# Tuning a nanobody against a Parapedobacter ferredoxin subunit

The nanobody in this study covers a patch where a short helix and its neighboring loops expose leucine and valine side chains, bordered by arginines and acidic residues. The patch belongs to a Parapedobacter protein described as the ferredoxin subunit of nitrite reductase or a ring-hydroxylating dioxygenase, and the sequence used may be a single domain of it. All structures and binding effects here are model predictions, so experiments could tell a different story.

Target sequence: MKKAVTYLFAFTAFLVPVSCKKGGCNVVDYRPFNTTISLVEFSELLLLMQPVALGAERGGIAGLIVMQVSDREYVAFDRCSTVNPGKRCAVELEGDGPVAVDPCSGAKYILTNGSPSAIAECPLRPYYVRRNGDILIVSN

Starting nanobody: QVQLQESGGGLVQAGGSLRLSCAVSGILISNYIMYWYRQAPGKQRELVAIILTDGETLYADSAKGRFTISRDNTKNTVYLQMDNLKPEDTAVYYCNAKTVRNQYWGQGTQVTVSS

Backbone model:
């Protein structure tokens, strides 16, 4: 009888390690894409620090945010929130600054590099972006 | 005070040409990205042509090969040369100047292309 109680106690002790540490910040699912964005259609991208939010039909898990950060140099991020990323809540542009907010959790991100500024622990997932003439090419 | 004043619009037959001008005061156009937009009745305003501060030009597909944006920084004036005009080009044309902080619009000039 004491051995059965010992096994139940040991079995419950195995459940405690479920308090595992967070892994790395690779928390947004991978979905291959390669898309083009017209700088004539989205001419805001010709201005420094003017982000554009695009829907998931253009790529990423929850869509894309793209912004020019220096002369002809761009950043791109998945809009999928890194707080509960399985929910795929799309971050939205906030105010005049280069800040995105997750409407589901209130998490905030600085769009110059995707870094969390409130609530989130992981940055937004970045993508490759380059300019070729009057288009941007965005991919993972 | 900043003022953008478009001129050079009018009535022209299909296949003809017009040159629009945008005379600017109160800012230096060399410090701004300069834009031409147009708006046909019942349609959304659409971008036509762009000239960047370094002189690079970009065009909407509908304008490529037919329209040329240019500027004269000494006259503080932006131009849109429109060649081989089509009835679909009928619209009010607007000049626009943008930086990251500021944006200014002209009042527009009517272009009407008869078939």

Numbering runs sequentially along each chain and follows no antibody scheme. At the start, the binder's Ile33 (CDR1) and Ile50, Leu52 and Leu58 (CDR2) gather around target Leu46. In CDR3, Lys98 lies against target Leu47 and Val100 against target Leu48, while the binder's own Leu47, in the framework, meets target Val40. Salt bridges link binder Asp54 to target Arg72, binder Glu56 to target Arg72 and Arg131, and binder Lys64 to target Asp134.

Each round mutates the current lead, the best design so far, and is compared with it. Mutations always refer to the binder.

## Round 1: Tyr35Arg, Glu56Ala, Tyr59Lys

These mutations are predicted to diminish binding sharply, and no reliable complex emerges. Alanine cannot replace the salt bridges from Glu56 to target Arg72 and Arg131. Meanwhile, positive charges replace Tyr35, which grazes target Ser43 and Leu47, and Tyr59, which grazes target Val40 and Asp134. Any of these changes could contribute.

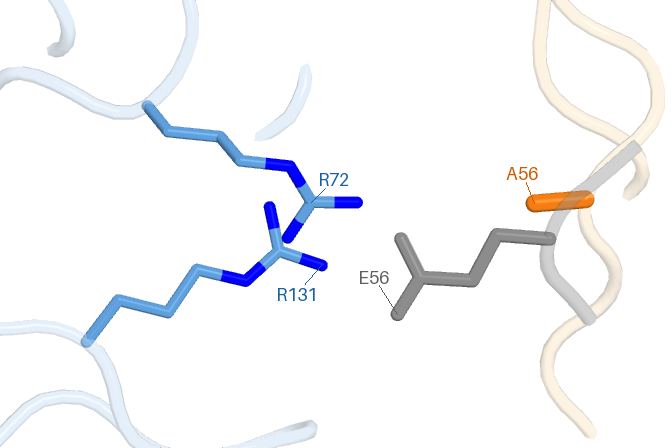
Glu56Ala beside target Arg72 and Arg131, with the old side chain in gray, the new one in orange and target residues in blue. These views use one predicted model apiece and draw its polar contacts as dashes; some don't hold up in repeat predictions, and the text doesn't count them.

## Round 2: Leu52Tyr, Leu58Lys, Tyr59Phe

Predicted binding is greatly reduced, with no trustworthy placement for the nanobody. Both leucines normally rest on target Leu46, so a bulky ring and a charged amine may disrupt that nonpolar cluster, even though target Asp134 lies near position 58. Tyr59Phe removes a hydroxyl from a residue with only marginal contact.

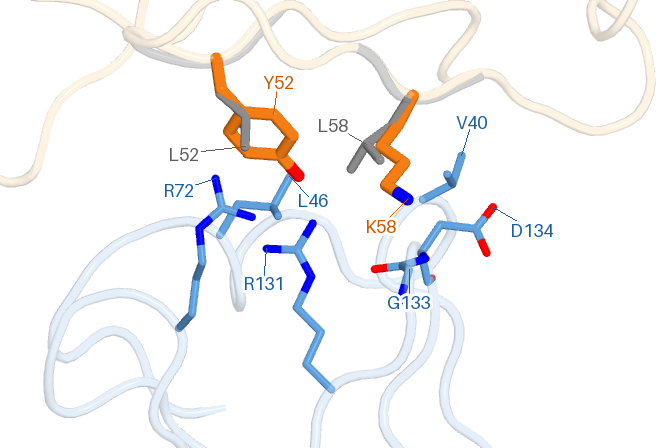
Leu52Tyr and Leu58Lys overlaid on the earlier design's pose, near target Val40, Leu46, Arg72, Arg131 and Asp134.

## Round 3: Ile33Tyr, Leu52Tyr, Val100Met

The result is a steep fall in predicted binding, and the binding mode becomes uncertain. Tyrosines replace aliphatic side chains that touch target Leu46, possibly crowding it, and methionine lengthens the residue that met target Leu48. Leu52Tyr also appears in round 2, but neither round tests it alone.

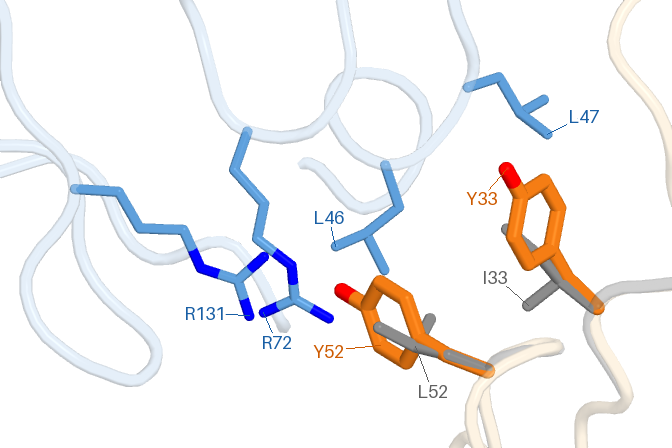
Ile33Tyr and Leu52Tyr superimposed on the earlier design's pose, with target Leu46, Leu47, Arg72 and Arg131.

## Round 4: Thr53Pro, Lys98Arg, Thr99Asp

Predicted binding is improved, and this variant becomes the current lead. The contacts offer little explanation. Arg98 lies against target Leu47 as lysine did, position 99 still only brushes that leucine, and position 53 has no lasting contact before or after. Proline might stiffen CDR2, and arginine might suit the nearby target Glu44, but the gain belongs to the set as a whole.

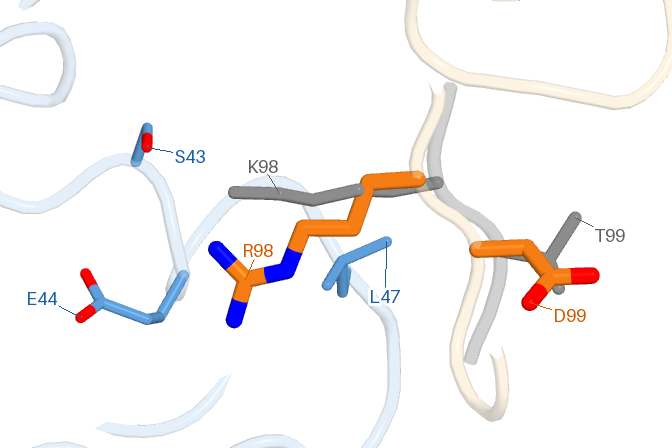
Lys98Arg and Thr99Asp near target Ser43, Glu44 and Leu47.

## Round 5: Arg98Gln

On its own, this mutation is predicted to diminish binding severely, leaving no dependable pose. Arginine offers a long stem to target Leu47 and a positive tip in the vicinity of target Glu44. Glutamine is shorter and neutral. Since lysine also supports a modelled complex, length, positive charge or both probably matter here.

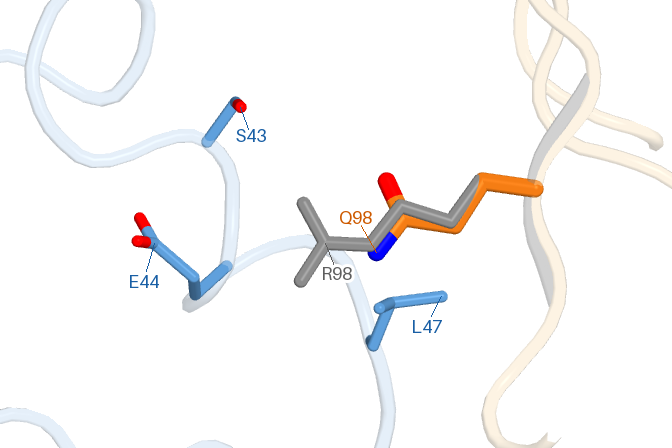
Arg98Gln placed on the earlier design's pose, beside target Ser43, Glu44 and Leu47.

## Round 6: Ile33Leu

This swap is predicted to boost binding, and Leu33 joins the current lead. It touches target Leu46 and Leu47, just as isoleucine does in the preceding lead. Nearby, binder Tyr35 now settles against target Ser43 and hydrogen-bonds to it. Moving the side chain's branch point outward may let this region seat better, enough to offset a new approach of binder Asp54 to the like-charged target Asp71.

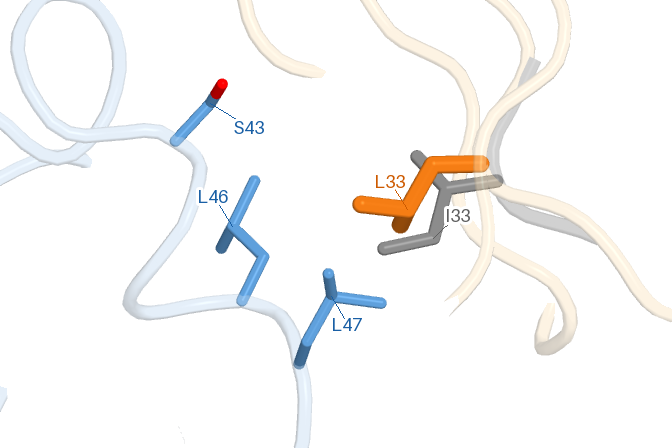
Ile33Leu with target Ser43, Leu46 and Leu47.

## Round 7: Glu56Trp

Predicted binding drops heavily, and the nanobody has no convincing position on the target. Glutamate's carboxylate pairs with target Arg72 and Arg131. Tryptophan can stack against arginines in some settings, but here a large neutral ring appears to be no substitute for the charge.

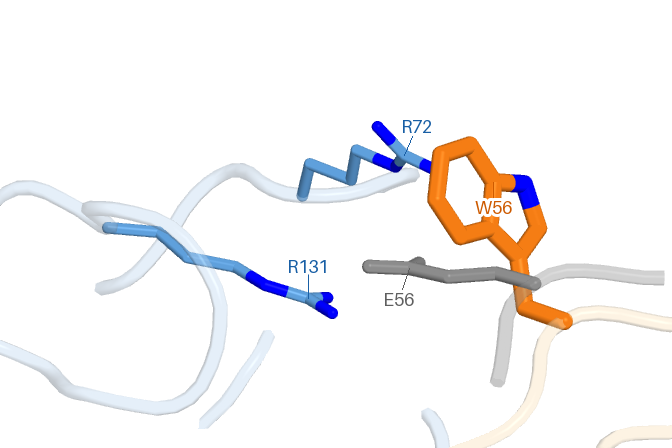
Glu56Trp next to target Arg72 and Arg131.

## Round 8: Asp54Gly, Glu56Tyr, Val100Ile

Together these are predicted to diminish binding greatly, and the complex is no longer reliably modelled. Glycine removes the possible repulsion from target Asp71, but CDR2 also gives up the acids that pair with target Arg72 and Arg131. That seems a likelier cause than enlarging Val100, which in this lead rests on target Leu47.

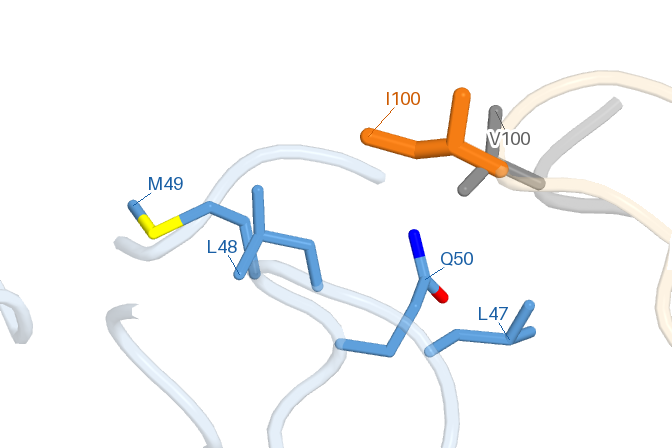
Val100Ile among target Leu47, Leu48, Met49 and Gln50.

## Round 9: Glu56Ser

Predicted binding is strongly reduced. A pose survives, showing what is lost: serine only skims target Arg72, and the salt bridges from this position to target Arg72 and Arg131 are gone. A small hydroxyl group seems to lack the reach and charge needed.

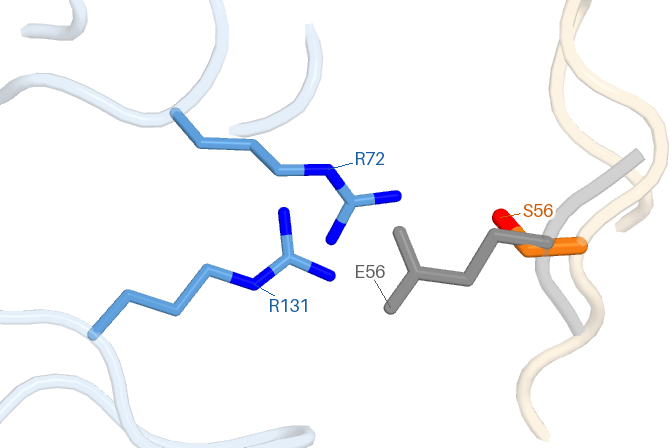
Glu56Ser alongside target Arg72 and Arg131.

## Round 10: Leu33Ser, Arg98Ser, Asp99Thr

A large loss of predicted binding follows, with no credible docking arrangement. Serine at 33 withdraws nonpolar surface from target Leu46 and Leu47. Serine at 98 removes the long cation that lightly touches target Glu44 and Leu47, while position 99, marginal to the interface, reverts to threonine. The serines plausibly leave this region underfilled.

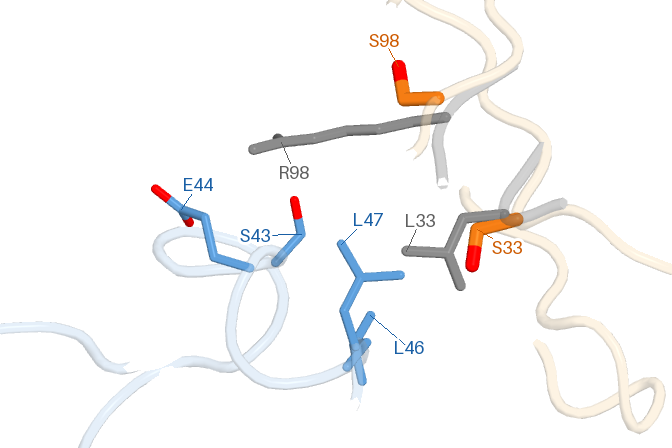
Leu33Ser and Arg98Ser overlaid on the earlier design's pose, with target Ser43, Glu44, Leu46 and Leu47.

## Round 11: Tyr35Phe, Leu58Val, Asp99Ile

Predicted binding is much reduced, and the pose is unresolved. Phenylalanine lacks the hydroxyl that lets Tyr35 hydrogen-bond to target Ser43. Valine shortens the side chain lying against target Leu46 and Asp134, and isoleucine replaces an acid that just reaches target Leu47. Their separate costs are unknown.

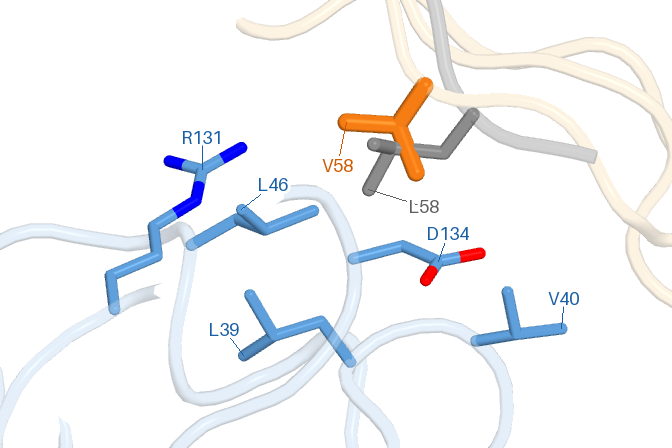
Leu58Val near target Leu39, Val40, Leu46, Arg131 and Asp134.

## Round 12: Glu56His

Histidine is predicted to diminish binding markedly, again without a reliable complex. Its ring can form hydrogen bonds but offers no negative charge to target Arg72 and Arg131. Alongside the tryptophan and serine results, this suggests that neither bulk nor polarity can stand in for the carboxylate.

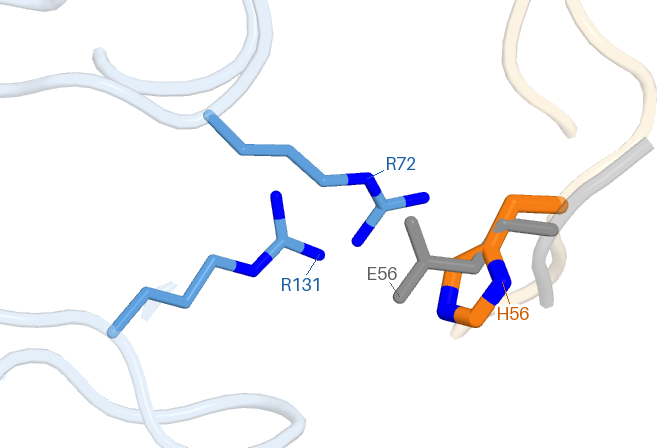
Glu56His facing target Arg72 and Arg131.

## Round 13: Leu33Met, Tyr59Phe, Val100Tyr

Predicted binding falls far below that of the current lead, although the contacts look reasonable. Met33 keeps target Leu46 and Leu47, and Phe59 still grazes target Val40 and Asp134. Position 100 trades its contact with target Leu47 for a backbone hydrogen bond with target Gln50. Binder Leu58 gains target Val40, and binder Asp54 no longer sits close to target Asp71. These changes do not explain so large a loss.

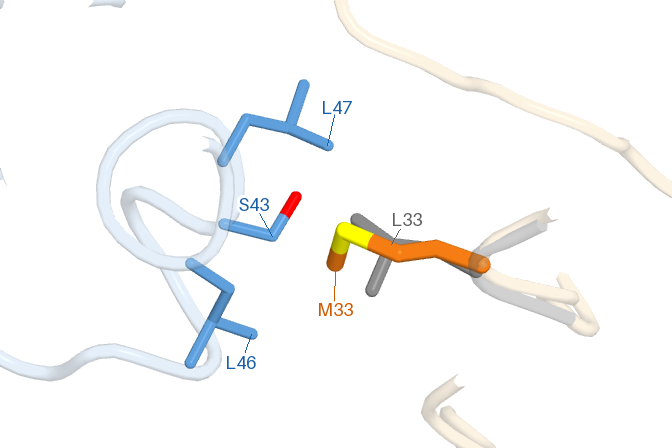
Leu33Met beside target Ser43, Leu46 and Leu47.

## Round 14: Leu58Met, Arg98Lys, Asp99Thr

Here predicted binding is reduced, though less drastically. Met58 retains target Leu46 and Asp134 and adds target Leu39, and the Asp54 approach to target Asp71 disappears. Lys98 loses arginine's light touch on target Glu44, while positions 98 and 99 both still brush target Leu47. Undoing part of round 4 may be the cost, but methionine could share the blame.

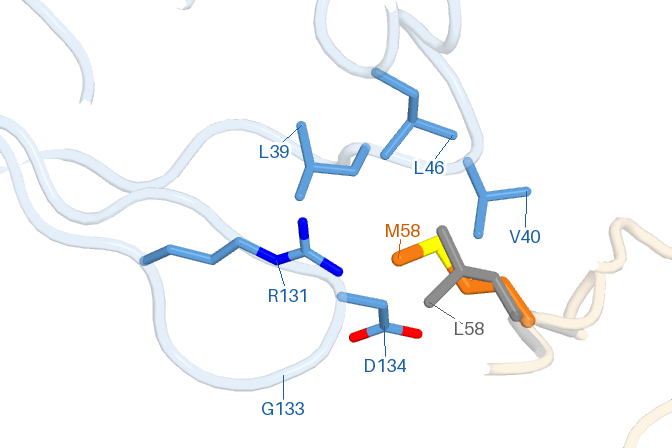
Leu58Met with target Leu39, Val40, Leu46, Arg131 and Asp134.

## Round 15: Tyr35Ile, Tyr59His, Val100Tyr

This combination is predicted to diminish binding substantially. Ile35 has no stable target contact, forfeiting the hydrogen bond and packing with target Ser43. His59 remains peripheral, and Tyr100 only skims target Leu47, Leu48 and Gln50, where valine sat firmly on Leu47. These losses probably outweigh any relief from binder Asp54 parting from target Asp71.

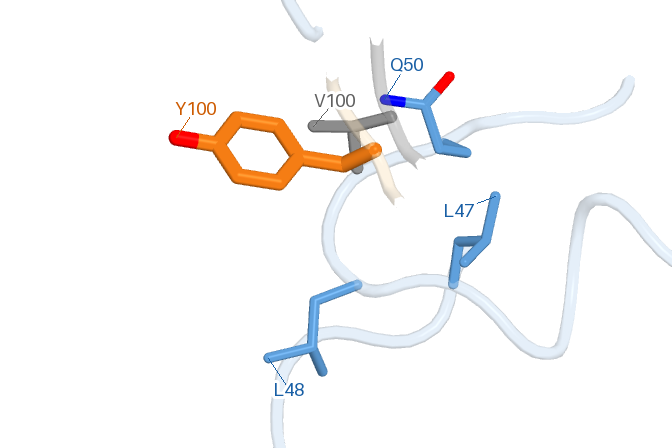
Val100Tyr near target Leu47, Leu48 and Gln50.

## Round 16: Ile50Val, Glu56Ser, Leu58Trp

Predicted binding is sharply reduced, and no well-defined complex forms. Glu56Ser is already costly alone, so this round says little about its companions. Valine trims the contact with target Leu46, and tryptophan may crowd the space by target Leu46 and Asp134.

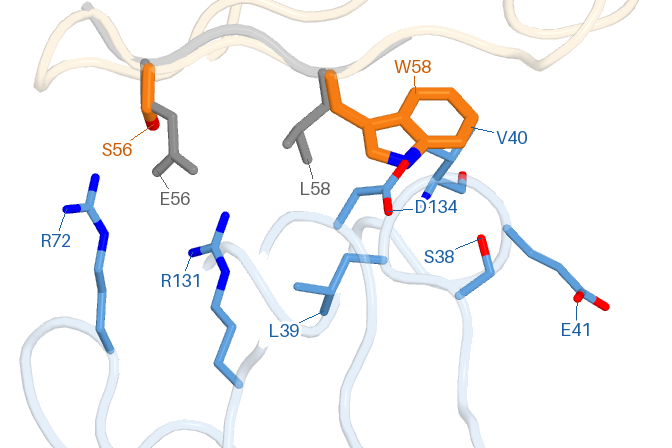
Glu56Ser and Leu58Trp superimposed on the earlier design's pose, near target Leu39, Val40, Arg72, Arg131 and Asp134.

## Round 17: Leu28Thr, Thr57Ala, Gln103Arg

These mutations are predicted to boost binding, and all three pass into the current lead. They sit in CDR1, CDR2 and CDR3 respectively, and none makes a persistent target contact before or after. An indirect effect on loop shape is possible, but the contacts do not account for the gain.

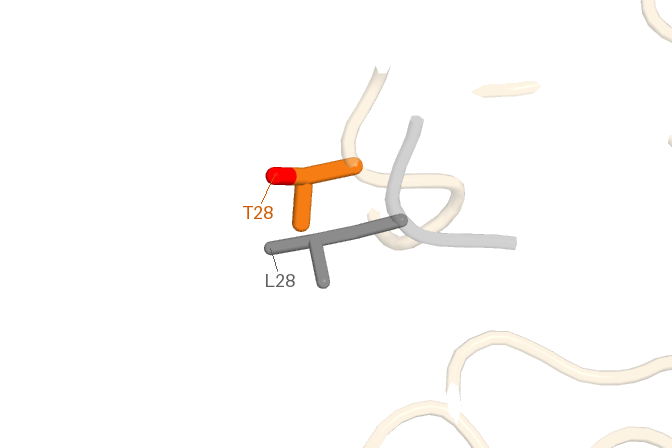
Leu28Thr, with no target residue close enough to be drawn.

## Round 18: Leu52Met, Glu56Asp, Val100Ile

Predicted binding is reduced, so the current lead stays. Asp56 keeps the salt bridge to target Arg72 but loses target Arg131, consistent with its shorter reach. Met52 only grazes target Leu46, Arg72 and Arg131, whereas leucine rested snugly on Leu46. Ile100 lies against target Gln50, as valine does in this lead, so the CDR2 changes are the likelier causes.

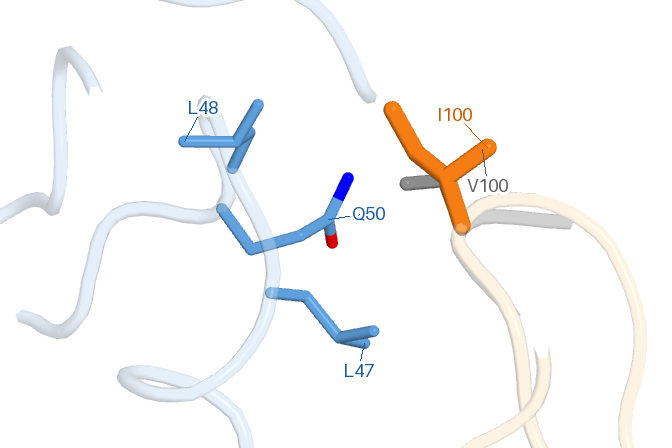
Val100Ile beside target Leu47, Leu48 and Gln50.

## The resulting design

The best design is the lead from round 17, carrying Leu28Thr, Ile33Leu, Thr53Pro, Thr57Ala, Lys98Arg, Thr99Asp and Gln103Arg. Its predicted binding is greatly improved over the start, with moderate confidence in the modelled interface.

Final nanobody: QVQLQESGGGLVQAGGSLRLSCAVSGITISNYLMYWYRQAPGKQRELVAIILPDGEALYADSAKGRFTISRDNTKNTVYLQMDNLKPEDTAVYYCNARDVRNRYWGQGTQVTVSS

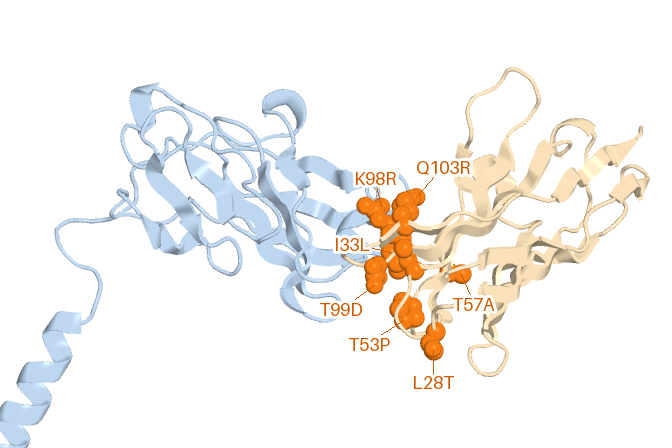
The whole final complex, with the target in pale blue, the binder in pale orange and side chains that differ from the start as orange spheres.

## What this target wants from a binder

The predictions favor medium-sized aliphatic side chains around target Leu46: binder Leu33, Ile50, Leu52 and Leu58. Leucine outperforms isoleucine at 33, the only gain traced to a single mutation. Variants with aromatic, polar or shorter residues in this cluster fare poorly, though always with other mutations present.

At the charged border, the clearest preference is for glutamate at binder position 56, which reaches target Arg72 and Arg131. Binder Asp54 also pairs with target Arg72, and binder Lys64 with target Asp134. Position 98 appears to need a long cation, with arginine lying against target Glu44 and Leu47 in the best design. Binder Tyr35 supplies a ring and a hydrogen bond to target Ser43, while binder Val100 on target Gln50 and binder Leu47 on target Val40 complete the modelled interface.

Above all, the predictions argue against neutral residues at 56, short uncharged residues at 98, and major changes of size or polarity around target Leu46.